# Substitutions in an antibody Fv against HPr

Our target is the phosphocarrier protein HPr from Bacillota.

Target sequence: MKQFSYTITGEQGLHARGAGKLVKEAQNFMSNISIVYNQRIENLKRLFTVACLGVKQGDLVTIRVEGNDEAEAATTLENYFRENL

Starting Fv, with heavy chain (HC) and light chain (LC) each numbered sequentially: VH: QVQLVQSGAEVKKPGSSVKVSCKASGGSINDYVIGWVRQAPGQGLEWVGSVIALFEVENYARKFQGRVTITADKSSNIAYMELTSLRFEDTAVYYCARQEIIRLGPNSYYKPSGMKVWGQGTTVTVSS VL: QSALTQPPSASGSPGQSVTISCTGTYNDIGYENYVSWYQQHAGKVPKLMIFEDSKRPSGVPDRFSGSKSGNTASLTVSGLQAEDEADYYCSSETETGTTYVFGGGTKLTVL

In silico complex, binder last:
């Protein structure tokens, strides 16, 4: 299992378009991918679930990745967060 | 009552492309999931893909991946489905259909399952 | 994507009840994904009859009911009427909740 934490810096947080793009990135990997936020653990591949989390600028999230491609997935997703969120 | 109006019938040769339009009314296209469903003669319904303009997300059935592009034009309230490299087996009626996206509050979305409103269908015939 | 399995036909007499099954897999119906049901009369566009497993859109009579257990969804038509003669399709969301699969359809005949 790989994981990382990230503090959202983008003014829009994780909603609508941001959620859509993140979910599509997560769907590129075979690993199970979870987002941990406010004591909830949710599947990062399910669009409406992620969009309803209410993650805002300044909030901390933890991404958990488990599977055969977990190392590549975790690295790609962490870079995605830094570049876009 | 039909609130989705599709472009007219098309006759195409194998190997060519077709682009079907679907104009929505009764609200912004951002409030909808626009799905595409086809039905070959004498056959059942087959999901092709969808666009969710609010999230800027497109989804395609695996069978069509690489040959289909589904888009939405927010300014005209028109969704499009383009299918390339047409084959005889692509002969079908192509429907657009919509699901509502209901905003219940900040970061709270509800999408009732199922396609409530359907276009009239566009017949695409692929023949040599 | 795998198709959902429906019986190719079903029949009943006026006033009776008919149940149409729709069996999927753990990737669709069994993944806690919603099931919808559509009615299609010959030459017409499909009409949504049931969504979210068991809910009816406005204007759909309560003699149409839906249920789900495990990998199997069911549409029950009670008080069968001649106008209920049509093709019926189930559909399910898939694992991600944004893609769909349809059943092969069931031709309902009113005797």
């Amino acid at each position: 299992m790989k994981q990382f934490s990230y503090t959202i810096t983008g003014e829009q947080g994780l909603h609508a378009r941001g959620a859509g793009k993140l979910v599509k990135e997560a769907q590129n990997f075979m690993s199970n991918i979870s987002i941990v936020y406010n004591q909830r653990i949710e599947n990062l591949k399910r669009l409406f679930t992620v969009a309803c989390l209410g993650v805002k600028q300044g909030d901390l999230v933890t991404i958990r990745v488990e599977g055969n491609d977990e190392a590549e997935a975790a690295t790609t997703l962490e870079n995605y967060f830094r570049e876009n969120l | 009552q039909v609130q989705l109006v599709q472009s007219g019938a098309e006759v195409k040769k194998p190997g060519s492309s077709v682009k079907v339009s679907c104009k929505a009314s009764g609200g912004s296209i951002n409030d909808y999931v626009i799905g595409w469903v086809r039905q070959a003669p004498g056959q059942g319904l087959e999901w092709v893909g969808s666009v969710i303009a609010l999230f800027e997300v497109e989804n395609y059935a695996r069978k069509f991946q690489g040959r289909v592009t589904i888009t939405a034009d927010k300014s005209s309230n028109i969704a499009y489905m383009e299918l390339t490299s047409l084959r005889f087996e692509d002969t079908a009626v192509y429907y657009c259909a919509r699901q509502e996206i209901i905003r219940l509050g900040p970061n709270s979305y509800y999408k009732p399952s199922g396609m409530k409103v359907w276009g009239q269908g566009t017949t695409v015939t692929v023949s040599s | 994507q795998s198709a959902l399995t429906q019986p190719p036909s079903a029949s009943g007499s006026p006033g009776q009840s008919v149940t149409i099954s729709c069996t999927g897999t753990y990737n669709d119906i069994g993944y806690e994904n919603y099931v919808s049901w559509y009615q299609q009369h010959a030459g017409k566009v499909p009409k949504l009859m049931i969504f979210e497993d068991s809910k009816r859109p406005s204007g759909v009579p309560d003699r149409f009911s839906g249920s789900k257990s495990g990998n199997t969804a069911s549409l029950t038509v009670s008080g069968l009427q001649a106008e209920d003669e049509a093709d019926y399709y189930c559909s399910s969301e898939t694992e991600t909740g944004t893609t769909y699969v349809f059943g092969g359809g069931t031709k309902l005949t009113v005797l």

Every structure and outcome here is predicted by computation, and none is measured.

## Trial 1: HC I52Q, V57E and N107Q

We begin on the HC, with I to Q at position 52, V to E at 57 and N to Q at 107. I52 grazes the target's L47 and F48, V57 rests against G20, K24 and L47, and N107 against G54.

The variant comes out far behind in the prediction, so the starting design remains our incumbent, the best so far. No reliable pose emerges. Polar groups beside L47 may be costly, but we cannot single out one substitution.

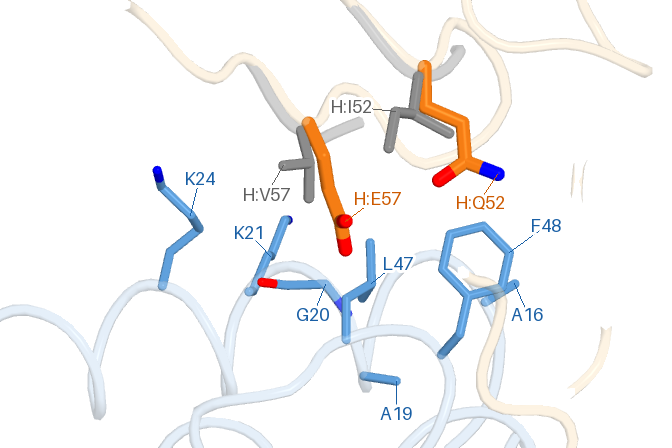
HC V57E and I52Q overlaid on the incumbent's pose near target K24, L47 and F48, with old side chains gray, new ones orange and target residues blue. These views use one predicted model apiece and draw its polar contacts as dashes; the description keeps to bonds found in a majority of the models.

## Trial 2: HC F55L

Now take F to L at HC position 55, where the ring nestles among the target's A16, L47, F48 and A51.

Computed binding drops sharply, and the complex has no dependable pose. Leucine is hydrophobic too, so this patch probably needs the size and flat shape of phenylalanine.

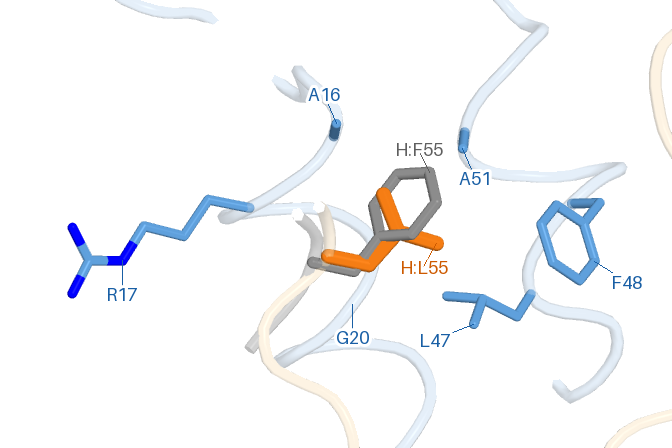
HC F55L with target A16, L47, F48 and A51.

## Trial 3: HC N107E

Here we have N to E at HC position 107, whose amide side chain lies against target G54.

This design ranks lower. The glutamate leans on target H15 instead. A glycine leaves its backbone exposed, and a short, neutral amide may suit that surface better than a longer, charged group.

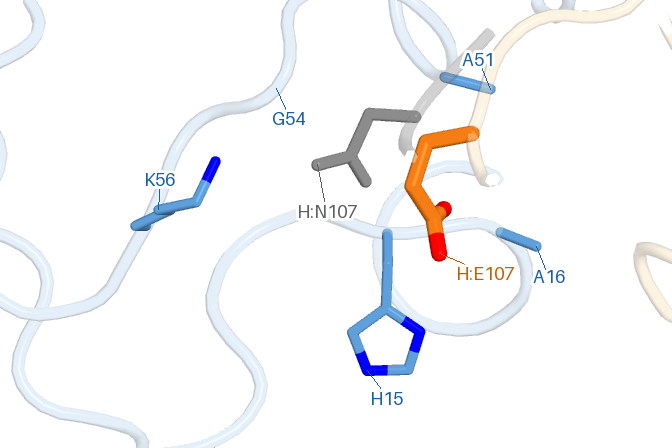
HC N107E near target H15 and G54.

## Trial 4: HC E56D and P112I, LC N33L

This trial combines E to D at HC position 56, P to I at HC 112 and N to L at LC 33. E56 forms a salt bridge with target R17, P112 has no lasting contact, and N33 hydrogen-bonds to R46.

Computed binding goes up, and all three substitutions enter the incumbent. Yet D56 touches R17 without the salt bridge, L33 only brushes R46, and I112 makes no steady contact. The gains lie elsewhere: HC N107 meets target L14 and bonds to the V55 backbone, while HC S108 bonds to the C52 backbone. Replacing the proline might let this loop, CDR-H3, settle differently, but the trial does not isolate that effect.

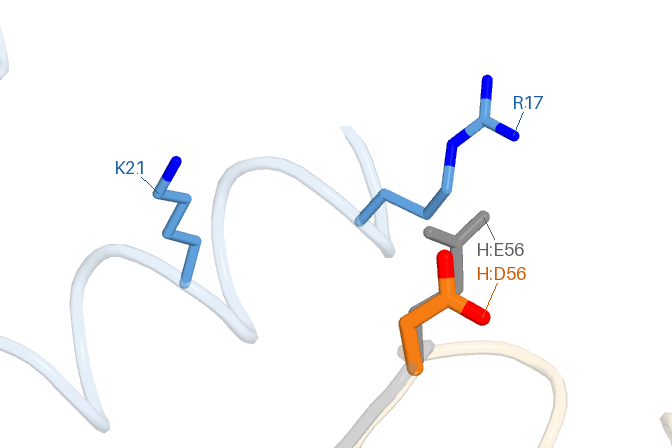
HC E56D with target R17 and K21.

## Trial 5: HC Y109V and K111V, LC T96W

Next come Y to V at HC position 109, K to V at HC 111 and T to W at LC 96. Y109 covers target A16 and A51, with a backbone-to-backbone hydrogen bond to A51. K111 lies against F48, and T96 skims Q27, K45, R46 and L47.

The result ranks far lower, with no trustworthy pose. The valines may be too short to cover the hydrophobic patch, or the tryptophan too bulky.

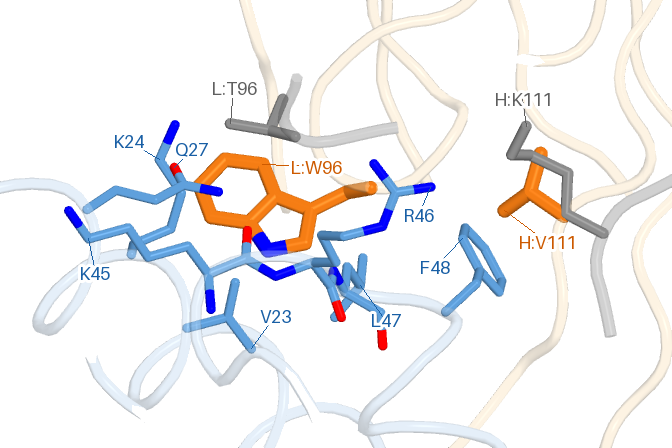
LC T96W and HC K111V overlaid on the incumbent's pose near target Q27, R46 and F48.

## Trial 6: HC L54I and K111E, LC G97F

Consider L to I at HC position 54, K to E at HC 111 and G to F at LC 97. These residues touch target A16, F48 and, lightly, R46, respectively.

In the prediction, this combination falls far behind, and its placement is uncertain. Glutamate offers F48 less hydrocarbon than lysine does, and losing a glycine can strain a loop. Either could contribute.

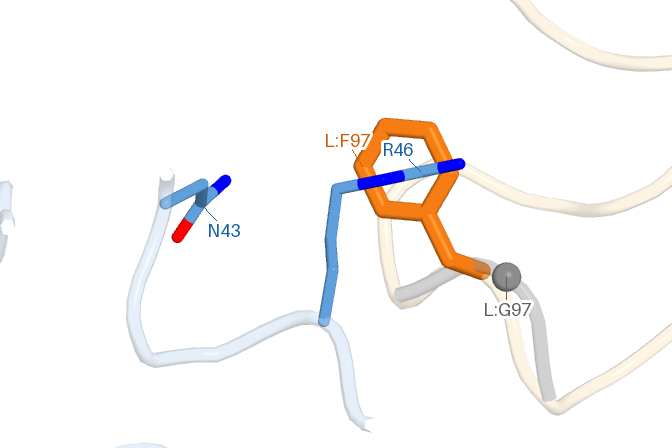
LC G97F overlaid on the incumbent's pose near target N43 and R46.

## Trial 7: HC F55Y and Y109K, LC E95S

Now we try F to Y at HC position 55, Y to K at HC 109 and E to S at LC 95. Both rings contact target A16 and A51, with F55 also reaching L47 and F48. E95 bonds to R46 through its backbone.

Computed binding goes down steeply, and no convincing pose appears. A hydroxyl and a charge on a nonpolar surface are plausible causes, though we cannot separate them from the LC substitution.

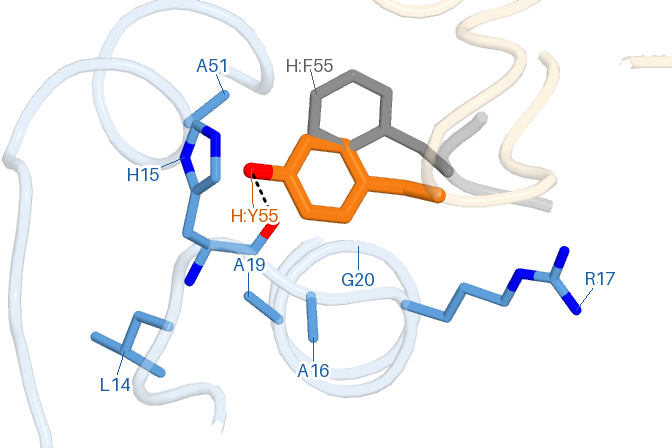
HC F55Y near target A16, G20 and A51.

## Trial 8: HC L54F and Y109N, LC E93D

The substitutions are L to F at HC position 54, Y to N at HC 109 and E to D at LC 93. L54 sits on target A16, Y109 spans A16 and A51, and E93 just reaches R46.

This variant also ranks far lower and lacks a credible pose. Each replacement of Y109 has removed its ring, which suggests the ring matters, but other substitutions have always come along.

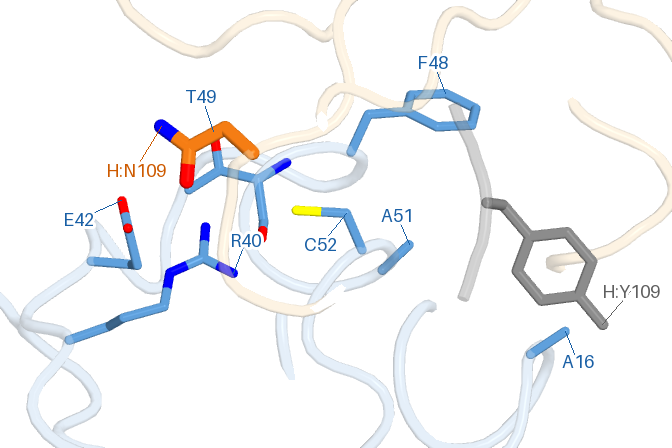
HC Y109N overlaid on the incumbent's pose near target A16, F48 and A51.

## Trial 9: LC T96R

Let us look at T to R at LC position 96 alone. The threonine makes glancing contact with target Q27, K45, R46 and L47.

It comes out far behind in the prediction. The arginine sits near the like-charged target K45. HC Y109 gains contact with F48 and LC E32 forms a salt bridge with R46, but HC N107 loses its contact with L14 and its bonds to Q12 and G54. Repulsion or bulk may shift the whole Fv.

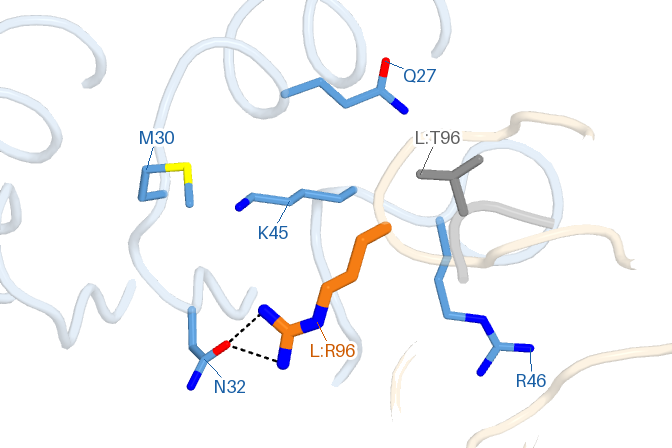
LC T96R with target Q27, K45 and R46.

## Trial 10: HC S28N

We turn to S to N at HC position 28, a CDR-H1 residue with no lasting target contact.

The ranking is essentially unchanged, and we keep the incumbent. Asparagine makes no steady contact either, as we might expect of a mild polar exchange away from the interface.

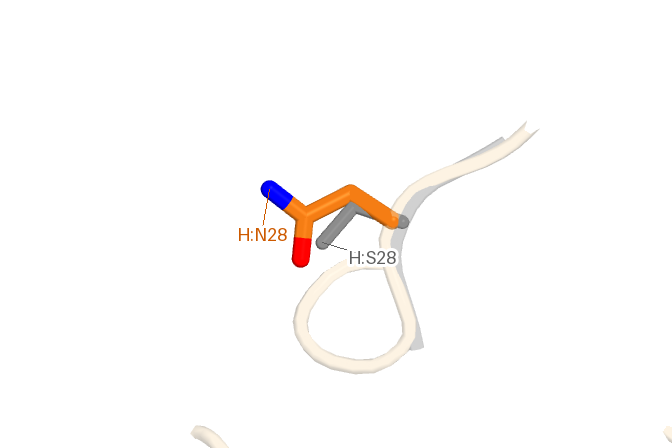
HC S28N, with no target residue close enough to draw.

## Trial 11: HC V57I and N107F, LC E93Y

Here are V to I at HC position 57, N to F at HC 107 and E to Y at LC 93. V57 contacts target G20, K24 and L47, and E93 grazes R46. N107 now bonds to the backbones of Q12, G54 and V55 and touches L14 and H15.

Computed binding falls a long way, leaving no reliable pose. Phenylalanine cannot make the amide's hydrogen bonds, and since every new side chain is larger, crowding is also possible.

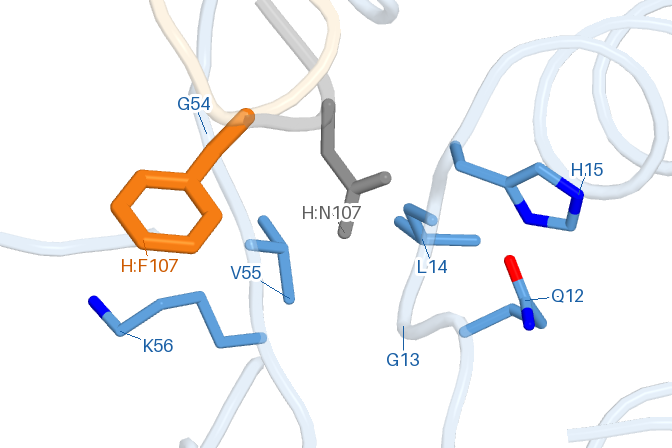
HC N107F near target Q12, L14, G54 and V55.

## Trial 12: HC S108W and K111H, LC T96D

This trial brings S to W at HC position 108, K to H at HC 111 and T to D at LC 96. S108 sits against target C52 and bonds to its backbone, K111 lies on F48, and T96 skims Q27 and K45 through L47.

The design ranks far lower, with its pose unresolved. Tryptophan may not fit where serine does. An acid near target K45 sounds attractive, but its effect cannot be read in this company.

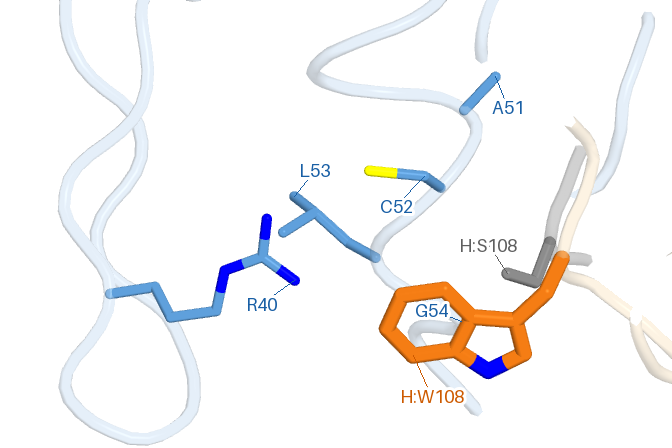
HC S108W overlaid on the incumbent's pose near target A51, C52 and G54.

## Trial 13: HC L54M

Now consider L to M at HC position 54, which rests on target A16.

The prediction puts the two designs about level, so leucine stays. Methionine keeps the A16 contact, suggesting that either hydrophobic side chain can cover this small methyl group.

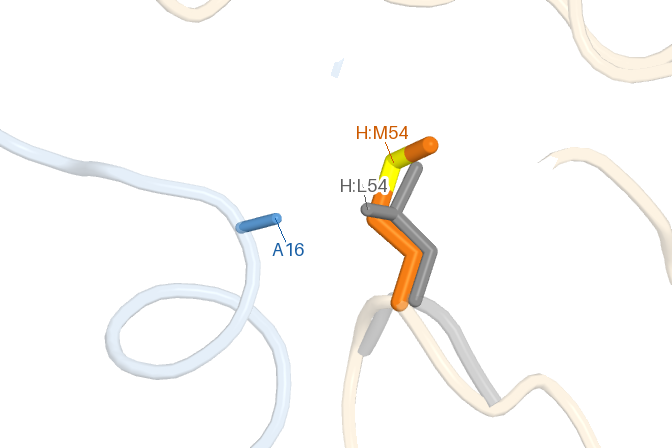
HC L54M with target A16.

## Trial 14: HC F55Y, E58Y and N107I

On the HC we make F to Y at position 55, E to Y at 58 and N to I at 107. F55 fills the patch around target L47 and F48, the E58 backbone bonds to K24, and N107 bonds to the backbones of Q12, G54 and V55.

The variant lands far behind in the prediction, without a dependable pose. Isoleucine lacks the amide, and tyrosine at 55 may bury a hydroxyl, but neither is tested alone.

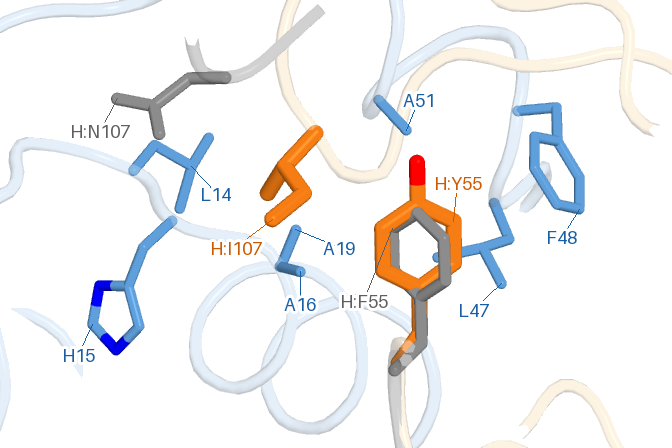
HC N107I and F55Y overlaid on the incumbent's pose near target L14, A16 and F48.

## Trial 15: HC K116D

Next is K to D at HC position 116, in CDR-H3, with no steady target contact.

This design ranks higher and becomes the incumbent. Aspartate makes no steady contact either, so contacts do not explain the gain. It might influence the loop's shape, or suit a target face bearing R17, K24, K45 and R46.

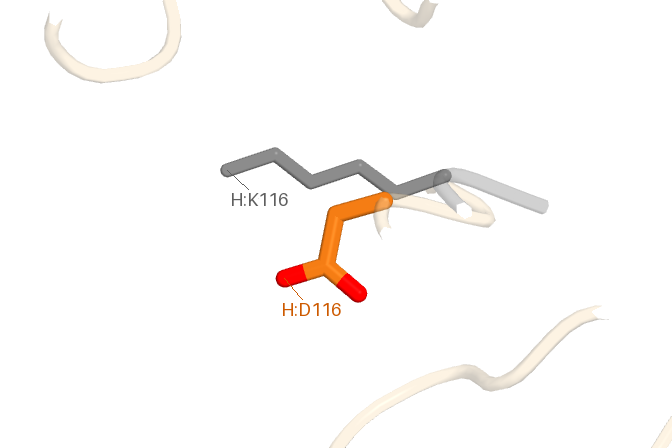
HC K116D, with no target residue close enough to draw.

## Trial 16: HC N30D, LC D28N and L33N

We combine N to D at HC position 30, D to N at LC 28 and L to N at LC 33, the last restoring the starting residue. Only L33 touches the target, brushing R46.

The combination comes out ahead in the prediction, and we carry all three forward. N33 bonds to R46 again, while D30 and N28 make no steady contact. HC N59 regains a hydrogen bond to target K24, and LC Y31 forms one to N43. An amide plausibly suits arginine better than leucine does, though the credit belongs to the set.

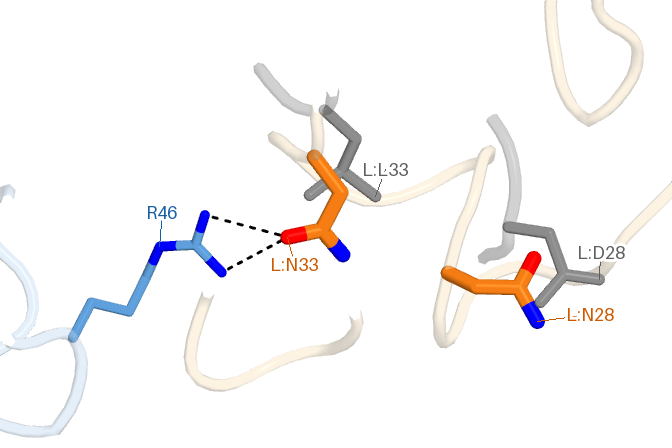
LC L33N and D28N with target R46.

## Trial 17: LC E93Q

Take E to Q at LC position 93, which in this incumbent forms a salt bridge with target R46.

Computed binding goes down sharply. Glutamine holds no steady contact. HC I112 now touches target F48, but HC V33 and I101 leave it, and HC N107 loses its bond to Q12. Because the two side chains are so similar in size, the charge is probably what matters.

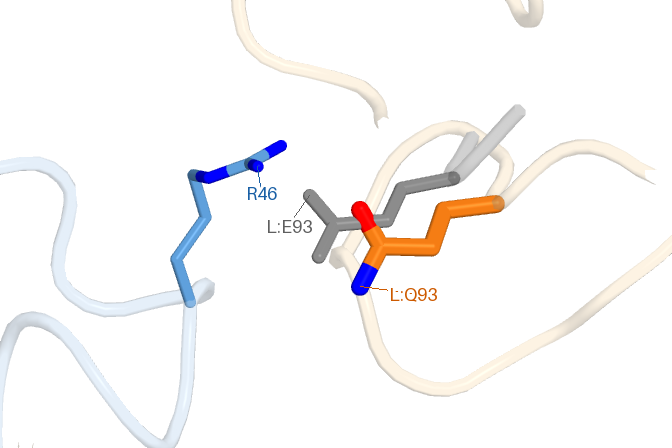
LC E93Q with target R46.

## What the predictions favor against HPr

The best design is the incumbent from trial 16, which ranks far higher than the start and has a confidently modelled interface. It carries HC N30D, E56D, P112I and K116D, and LC D28N.

Final sequence: VH: QVQLVQSGAEVKKPGSSVKVSCKASGGSIDDYVIGWVRQAPGQGLEWVGSVIALFDVENYARKFQGRVTITADKSSNIAYMELTSLRFEDTAVYYCARQEIIRLGPNSYYKISGMDVWGQGTTVTVSS VL: QSALTQPPSASGSPGQSVTISCTGTYNNIGYENYVSWYQQHAGKVPKLMIFEDSKRPSGVPDRFSGSKSGNTASLTVSGLQAEDEADYYCSSETETGTTYVFGGGTKLTVL

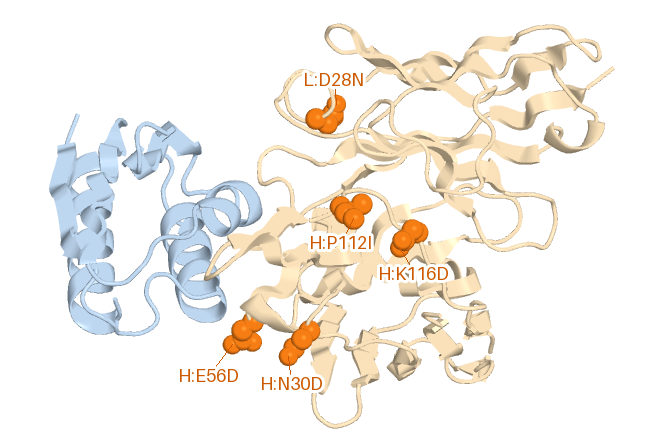
The final complex, with the target pale blue, the Fv pale orange and side chains that differ from the start as orange spheres.

So what does this target want? The predictions favor hydrophobic cover over its A16, L47, F48 and A51. Phenylalanine at HC 55 is central, supported by HC Y109 and by HC V33, I52, I101 and K111 around F48. At HC 54, leucine and methionine serve about equally.

Around that core, they favor small polar side chains, HC N107 and S108, against the target's backbone at Q12, C52, G54 and V55. Target R46 calls for an acid at LC 93, joined by LC N33 and the backbones of LC T94 and E95. HC V57, E58 and N59 meet target K24, and HC D56 meets R17. Away from the contacts, aspartate is favored over lysine at HC 116.

The predictions argue against shrinking HC F55 to leucine, putting glutamate at HC 107, placing arginine at LC 96 near target K45, or neutralizing LC E93. Replacing HC Y109 or K111 also looks risky, although that evidence comes only from combined substitutions.